Student: A phenylalanine stands out among the helical residues at this site on our target, a YlbF family regulator. What suits such a surface?

Target sequence: MSVEQASPDEQAAIEDLGRELGERIAQTQEYERFETAREAVQRDEEVQAKIDEFEQLRAEFMQARETGQATNSGLQKVQEAQDELHSMPVMSEFLDAQDDLTDTLEAVNEAISEPLAVDFGGEAGGCCQD

Starting nanobody: QVQLVESGGGVVQAGGSLRLSCAASGSIFSIDVMAWYRQAPGNVRRLVAAIHRDDTDTNYEDSVRGRFTISRDNAENTVSLQMNSLKPEDTAIYYCNVIQLPPRGEYKRNSWGQGTQVTVSS

Computed backbone of the complex, before any changes:
């Protein structure tokens, strides 16, 4: 069987299948739950204020680390702020929905990767994921 | 999700030593900090020691400095706590935890394991 280099039409067909897959994922209950939860986080003023508090503490800790001034107290404050944020009901629902969606996406990645000699998510979806 | 499994706890006489170990596995964005915490009965969970991705960048609670040594194996995503010169005051449930530092605007649940009991008898 002759091996022919991929043409633009073959690449476009593969991209069309990828887009169809994305559309199907967007129709799952896991994705809809995640999007609903994400919108709830975005519109909740109390959660947004707590996010800002956590992000500021994290940034201060990272700065302290870069200058050799990081302390156990600073790290514990970041951990406590994260725990407080994650315990808020709206945020907790978002994290649960994110977990469920992640499980679905990992299963899809495994299915795509099975006929390949590579982990699809590791090559196409970004670096540094297992 | 990150899964954490602590081990190495037990009962030891004052002055003795124990080595705790914790393995992190699962789907993770990036582990920047691995840390040990402890919780004595009736108290809040408090940081004991932390080690950053650069394994020479460590932090210790004052009461354990010089007695405890934290180390990590980045290839295995494990963290260890060597505890020497143990005192009854070190009696607690010891937990490991990780801090993932995803890009701003992303959030990852910070998970806790079941912990491992350390009991120091006098």
């Amino acid at each position: 069987m002759s091996v022919e280099q991929a043409s633009p039409d073959e690449q476009a067909a593969i991209e069309d299948l990828g887009r169809e897959l994305g559309e199907r994922i967007a129709q799952t209950q896991e994705y809809e739950r995640f999007e609903t939860a994400r919108e709830a986080v975005q519109r909740d003023e109390e959660v947004q204020a707590k996010i800002d508090e956590f992000e500021q503490l994290r940034a201060e800790f990272m700065q302290a680390r870069e200058t050799g001034q990081a302390t156990n107290s600073g790290l514990q404050k970041v951990q406590e702020a994260q725990d407080e944020l994650h315990s808020m009901p709206v945020m907790s629902e978002f994290l649960d929905a994110q977990d469920d969606l992640t499980d679905t996406l990992e299963a899809v990645n495994e299915a795509i990767s099975e006929p390949l000699a590579v982990d699809f998510g590791g090559e196409a979806g970004g670096c540094c994921q297992d | 999700q990150v899964q954490l499994v602590e081990s190495g706890g037990g009962v030891v006489q004052a002055g003795g030593s124990l080595r705790l170990s914790c393995a992190a596995s699962g789907s993770i964005f990036s582990i920047d900090v691995m840390a040990w915490y402890r919780q004595a009965p009736g108290n809040v969970r408090r940081l004991v020691a932390a080690i950053h991705r650069d394994d020479t960048d460590t932090n210790y609670e004052d009461s354990v400095r010089g007695r405890f040594t934290i180390s990590r194996d980045n290839a295995e995503n494990t963290v260890s706590l060597q505890m020497n010169s143990l005192k009854p005051e070190d009696t607690a449930i010891y937990y490991c935890n990780v801090i993932q530092l995803p890009p701003r605007g992303e959030y990852k649940r910070n998970s806790w394991g079941q912990g491992t009991q350390v009991t120091v008898s006098s």

Tutor: The structures and outcomes here all come from computation, with nothing measured at the bench. Numbering runs sequentially along each chain, without an antibody scheme, and every replacement is in the binder.

Student: The first candidate changes tyrosine 107 to tryptophan in CDR3. What does the tyrosine touch?

Tutor: That is unclear, since the starting nanobody cannot be placed reliably. The replacement is expected to enhance affinity, and this becomes the template, the best design so far. Trp107 nestles against target Ile51, Phe54, Leu85, Met91 and Phe94, its larger ring probably filling this hydrophobic patch better.

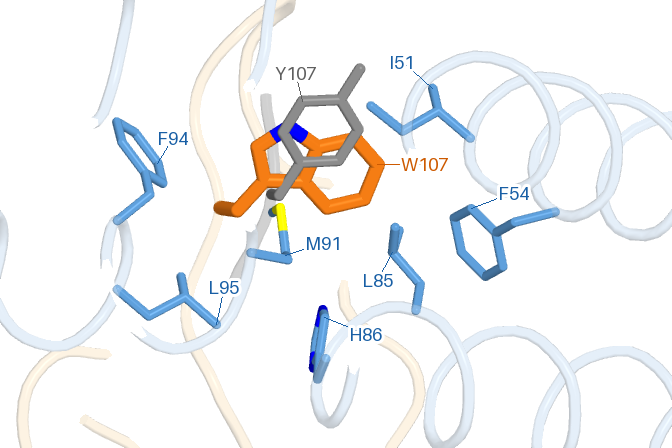
Tyrosine 107 to tryptophan near target Phe54, Leu85 and Met91, with the old side chain gray, the new orange and target residues blue. The close-ups each come from a single predicted structure, whose polar contacts are dashed; the text goes by what most predictions agree on, which may be fewer bonds.

Student: What about isoleucine 99 to serine with tryptophan 107 to serine?

Tutor: Ile99, also in CDR3, rests on target Leu75, Val78 and Gln79, while Trp107 covers its patch. The pair is expected to reduce affinity sharply, so the template stays. No dependable pose remains, plausibly because small polar serines leave both greasy surfaces uncovered.

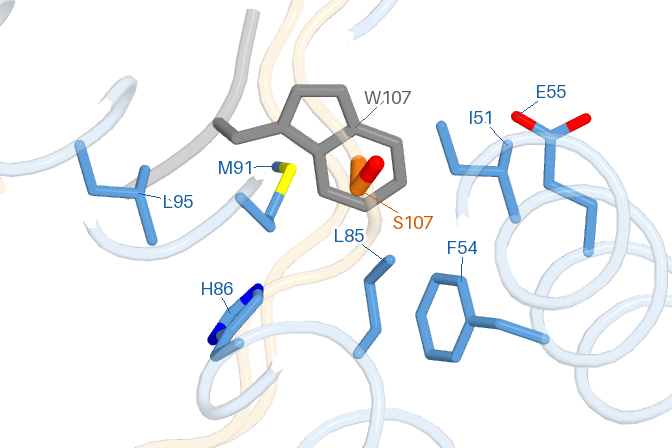
Tryptophan 107 to serine, overlaid on the earlier pose, near target Phe54, Leu85 and Met91.

Student: And histidine 52 to methionine, in CDR2?

Tutor: His52 lies against target Phe61 and Arg65, hydrogen bonding to the latter. Predicted affinity hardly moves, and the template keeps histidine. Methionine touches both residues without that bond, suggesting the bond is dispensable.

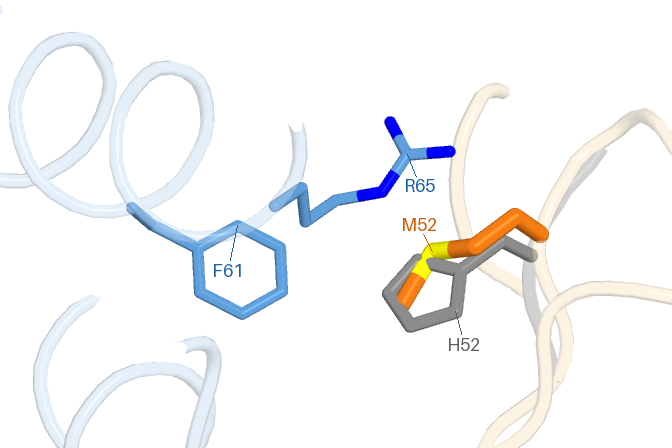
Histidine 52 to methionine beside target Phe61 and Arg65.

Student: Suppose we change aspartate 57 to glutamate and isoleucine 99 to valine?

Tutor: Asp57 in CDR2 forms a salt bridge with target Arg65, and Ile99 meets target Leu75, Val78 and Gln79. This candidate is expected to reduce affinity and is dropped. Its pose is uncertain; the longer acid may fit poorly, or valine may fill too little space.

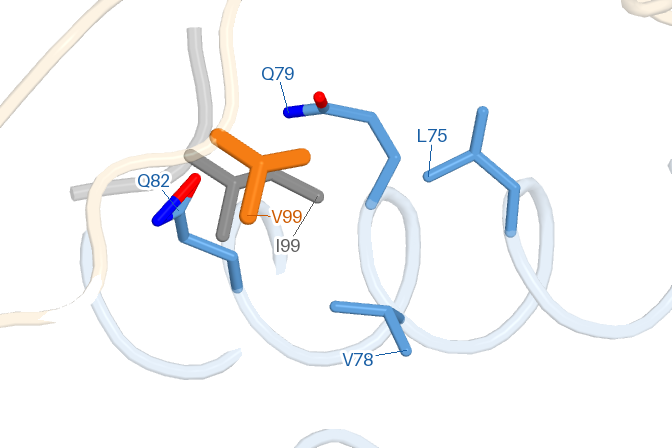
Isoleucine 99 to valine near target Leu75, Val78 and Gln79.

Student: How about histidine 52 to phenylalanine with proline 102 to glycine?

Tutor: His52 contacts target Phe61 and Arg65, while Pro102 in CDR3 grazes target Arg58. Together the replacements are expected to enhance affinity, and both enter the template. Each keeps its neighbours, but the binder shifts, bringing its Leu101 onto target Phe61. Aromatic packing or a more flexible loop could be responsible.

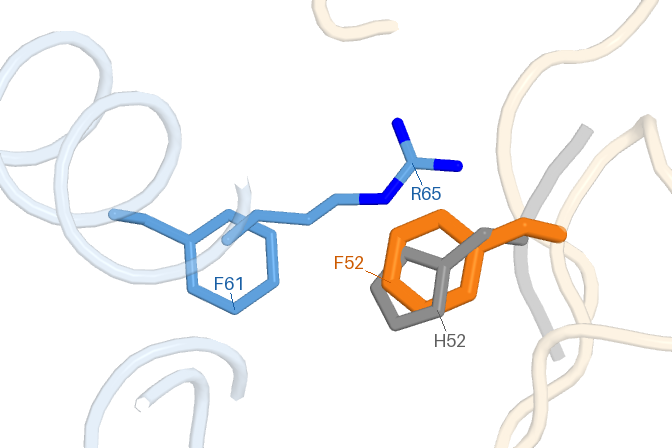
Histidine 52 to phenylalanine beside target Phe61 and Arg65.

Student: What follows from phenylalanine 29 to serine and glutamate 106 to lysine?

Tutor: Phe29 in CDR1 has no lasting contact. Glu106 in CDR3 touches target Ile51 and Phe54 and has a backbone hydrogen bond with His86, but sits near the target's negative Glu55. Enhanced affinity is expected, so both carry forward. Neither new residue holds the target, though in the shifted pose binder Gln1 reaches target Asp99, and binder Asn97 and Val98 reach target Gln79. Relief of charge repulsion is plausible, but neither replacement is tested alone.

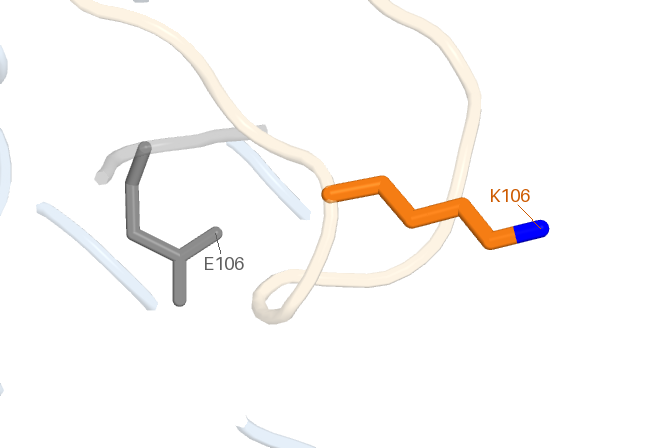
Glutamate 106 to lysine, with the old binder overlaid on the new pose and no target residue close enough to show.

Student: Then glutamine 100 to arginine with asparagine 110 to serine, both in CDR3?

Tutor: Gln100 lies against target Gln82 with a backbone hydrogen bond, and Asn110 bonds to target Gln82 and His86. Affinity is expected to stay similar, leaving the template unchanged. Arg100 only brushes target Phe54 and Gln82, and Ser110 disengages. New packing of binder Lys106 against target Ile51 and Phe54 may compensate.

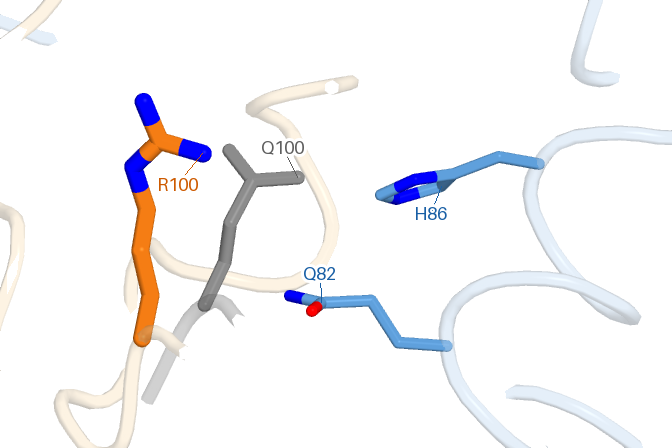
Glutamine 100 to arginine near target Gln82 and His86.

Student: What if threonine 58 to glycine accompanies glutamine 100 to arginine?

Tutor: Thr58 in CDR2 has no stable partner, and Gln100 meets target Gln82. Expected affinity is again level, and neither is kept. Gly58 stays unengaged and Arg100 makes only glancing contact. As the pose moves, binder Asp55 takes over from Asp57 in pairing with target Arg65, perhaps an even trade.

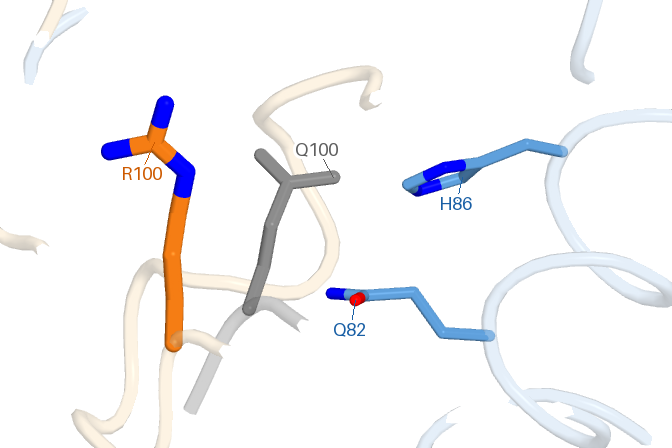
Glutamine 100 to arginine, with target Gln82 and His86 alongside.

Student: And leucine 101 to tyrosine with arginine 109 to tyrosine?

Tutor: Both are in CDR3. Leu101 presses against target Arg58, Phe61 and Met62; Arg109 lies along target Ser92 and Leu95 and pairs with Asp96. A large reduction in affinity is expected, so the template stands. The candidate has no trustworthy pose. Crowding at 101 or the missing charge at 109 might explain it.

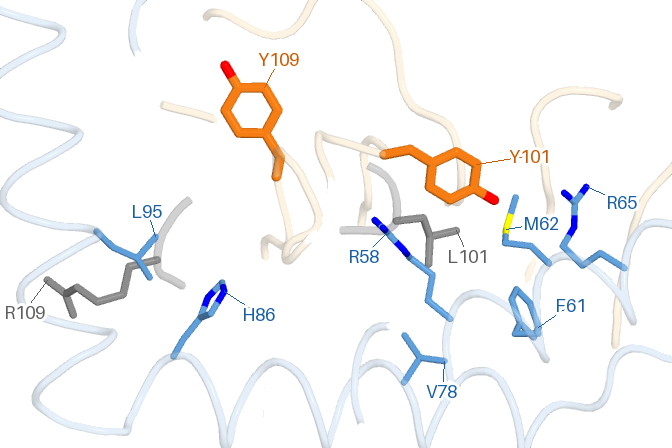
Leucine 101 to tyrosine and arginine 109 to tyrosine among target Arg58, Phe61, Met62 and Leu95.

Student: What about leucine 101 to glutamate with arginine 104 to alanine?

Tutor: Leu101 has those same partners, and Arg104 in CDR3 touches target Ile51. The pair is expected to reduce affinity and is set aside. Ala104 still reaches Ile51, but Glu101 merely skims target Arg58. A carboxylate probably suits the target's nonpolar Phe61 and Met62 poorly.

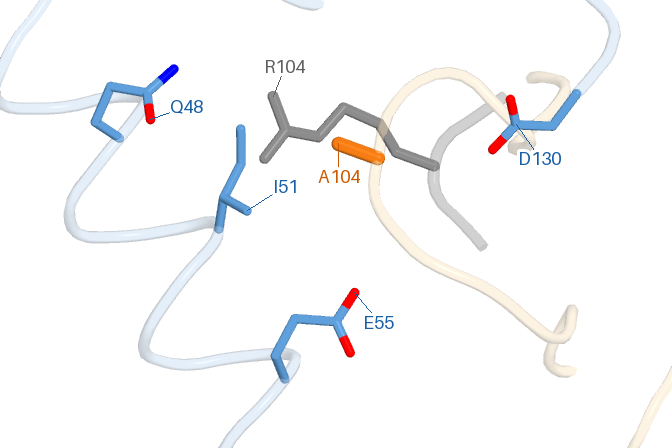
Arginine 104 to alanine near target Ile51 and Glu55.

Student: How do glycine 105 to serine and asparagine 110 to serine fare?

Tutor: Gly105 in CDR3 grazes target Gln98 and Cys128, while Asn110 bonds to target Gln82 and His86. This candidate is expected to enhance affinity and becomes the template. Ser105 touches only lightly; Ser110 bonds to Gln82 and has a backbone hydrogen bond with His86. Binder Tyr60, Arg104 and Trp112 gain contacts with target Asn72, Gln98 and Asp83, respectively. The loop may settle better, though Ser110 brings no net gain alongside Arg100, so context seems to matter.

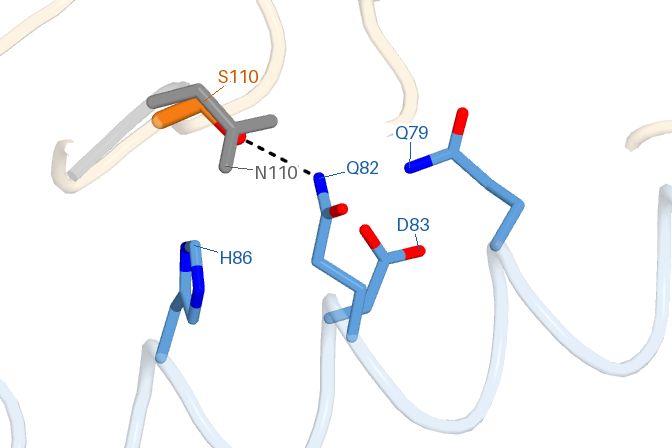
Asparagine 110 to serine near target Gln82, Asp83 and His86.

Student: And serine 27 to lysine, in CDR1?

Tutor: Ser27 makes no persistent contact. Essentially no change in affinity is expected, and serine stays. Lysine finds no partner either, which likely explains the result.

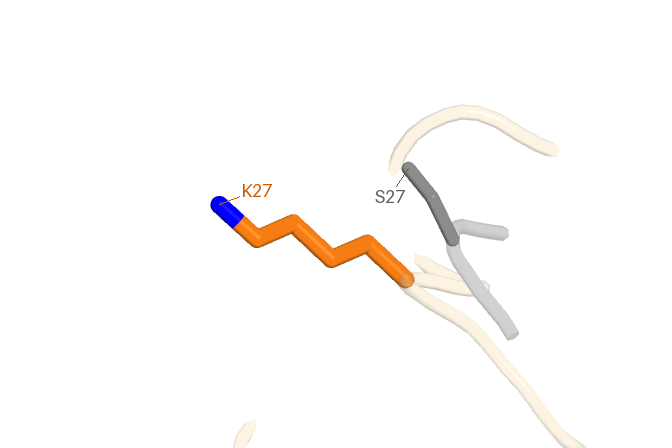
Serine 27 to lysine, with no target residue near enough to draw.

Student: Suppose we take aspartate 57 to glycine and arginine 104 to lysine?

Tutor: Asp57 pairs with target Arg65. Arg104 now touches target Ile51, forms a salt bridge with Glu55 and has a backbone bond with Gln98. Reduced affinity is expected, so neither is adopted. Gly57 loses contact, the pose moves, and Lys104 pairs with target Asp130 instead. That new bridge apparently cannot repay the losses.

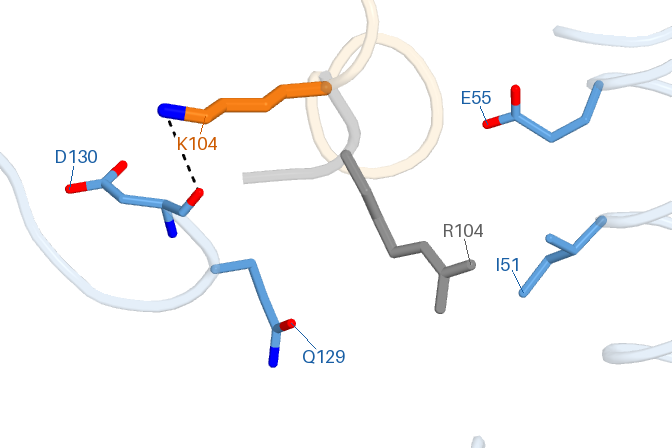
Arginine 104 to lysine near target Ile51, Glu55 and Asp130.

Student: What of serine 105 to lysine with serine 110 to aspartate?

Tutor: Ser105 brushes the target's Gln98 and tail, and Ser110 bonds to target Gln82 and His86. These replacements are expected to reduce affinity greatly, and the template holds. Lys105 grazes the tail. Asp110 keeps the Gln82 bond but sits near target Asp83, so repulsion may contribute to the contacts lost elsewhere.

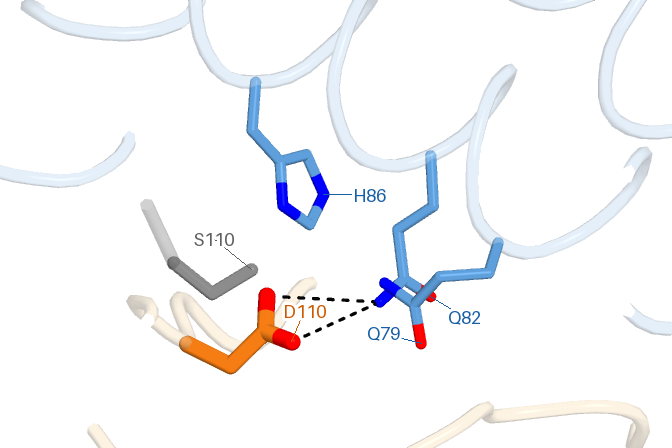
Serine 110 to aspartate near target Gln79, Gln82 and His86.

Student: And glycine 102 to aspartate with arginine 109 to asparagine?

Tutor: Gly102 has a backbone bond with target Arg58, and Arg109 meets target Ser92, Leu95 and Asp96. Here too the pair is expected to reduce affinity steeply and is discarded. Asp102 retains its bond, but Asn109 keeps only Leu95. The lost salt bridge is a likely cause, although replacing glycine could also strain the loop.

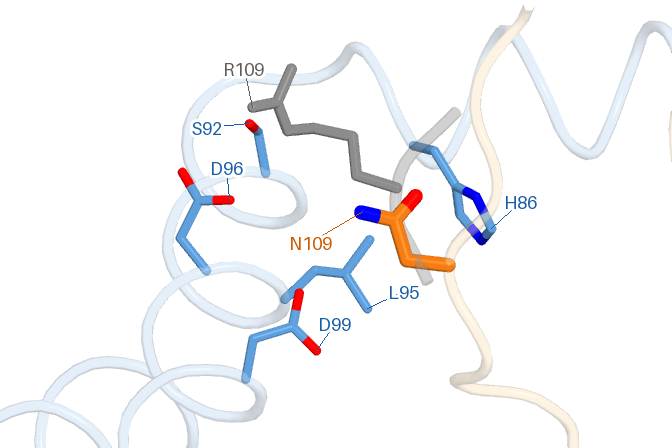
Arginine 109 to asparagine near target Ser92, Leu95 and Asp96.

Student: Which design comes out best overall?

Tutor: The template carrying Ser29, Phe52, Gly102, Ser105, Lys106, Trp107 and Ser110, which together are expected to enhance affinity greatly over the start.

Final sequence: QVQLVESGGGVVQAGGSLRLSCAASGSISSIDVMAWYRQAPGNVRRLVAAIFRDDTDTNYEDSVRGRFTISRDNAENTVSLQMNSLKPEDTAIYYCNVIQLGPRSKWKRSSWGQGTQVTVSS

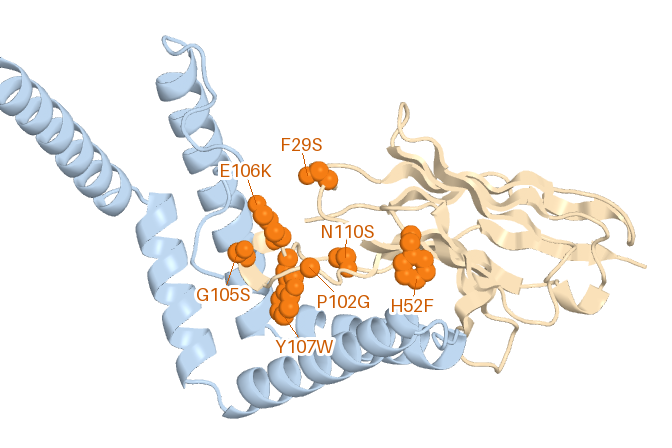
The whole final complex, with the target pale blue, the binder pale orange and side chains that differ from the start as orange spheres.

Student: So what does this target want from a binder?

Tutor: The predictions favor a hydrophobic core built mainly from CDR3: tryptophan at 107 against target Phe54, Leu85 and Met91, isoleucine at 99 against target Leu75 and Val78, and leucine at 101 with phenylalanine at 52 around target Phe61. Only Trp107 shows its predicted benefit in isolation.

Around that core they favor complementary charges, with binder Asp57, Arg104 and Arg109 facing target Arg65, Glu55 and Asp96, respectively, and small residues at binder positions 102, 105 and 110. They argue against shrinking the hydrophobic anchors, giving up those salt bridges, or placing acids beside target Glu55, Asp83 or Phe61.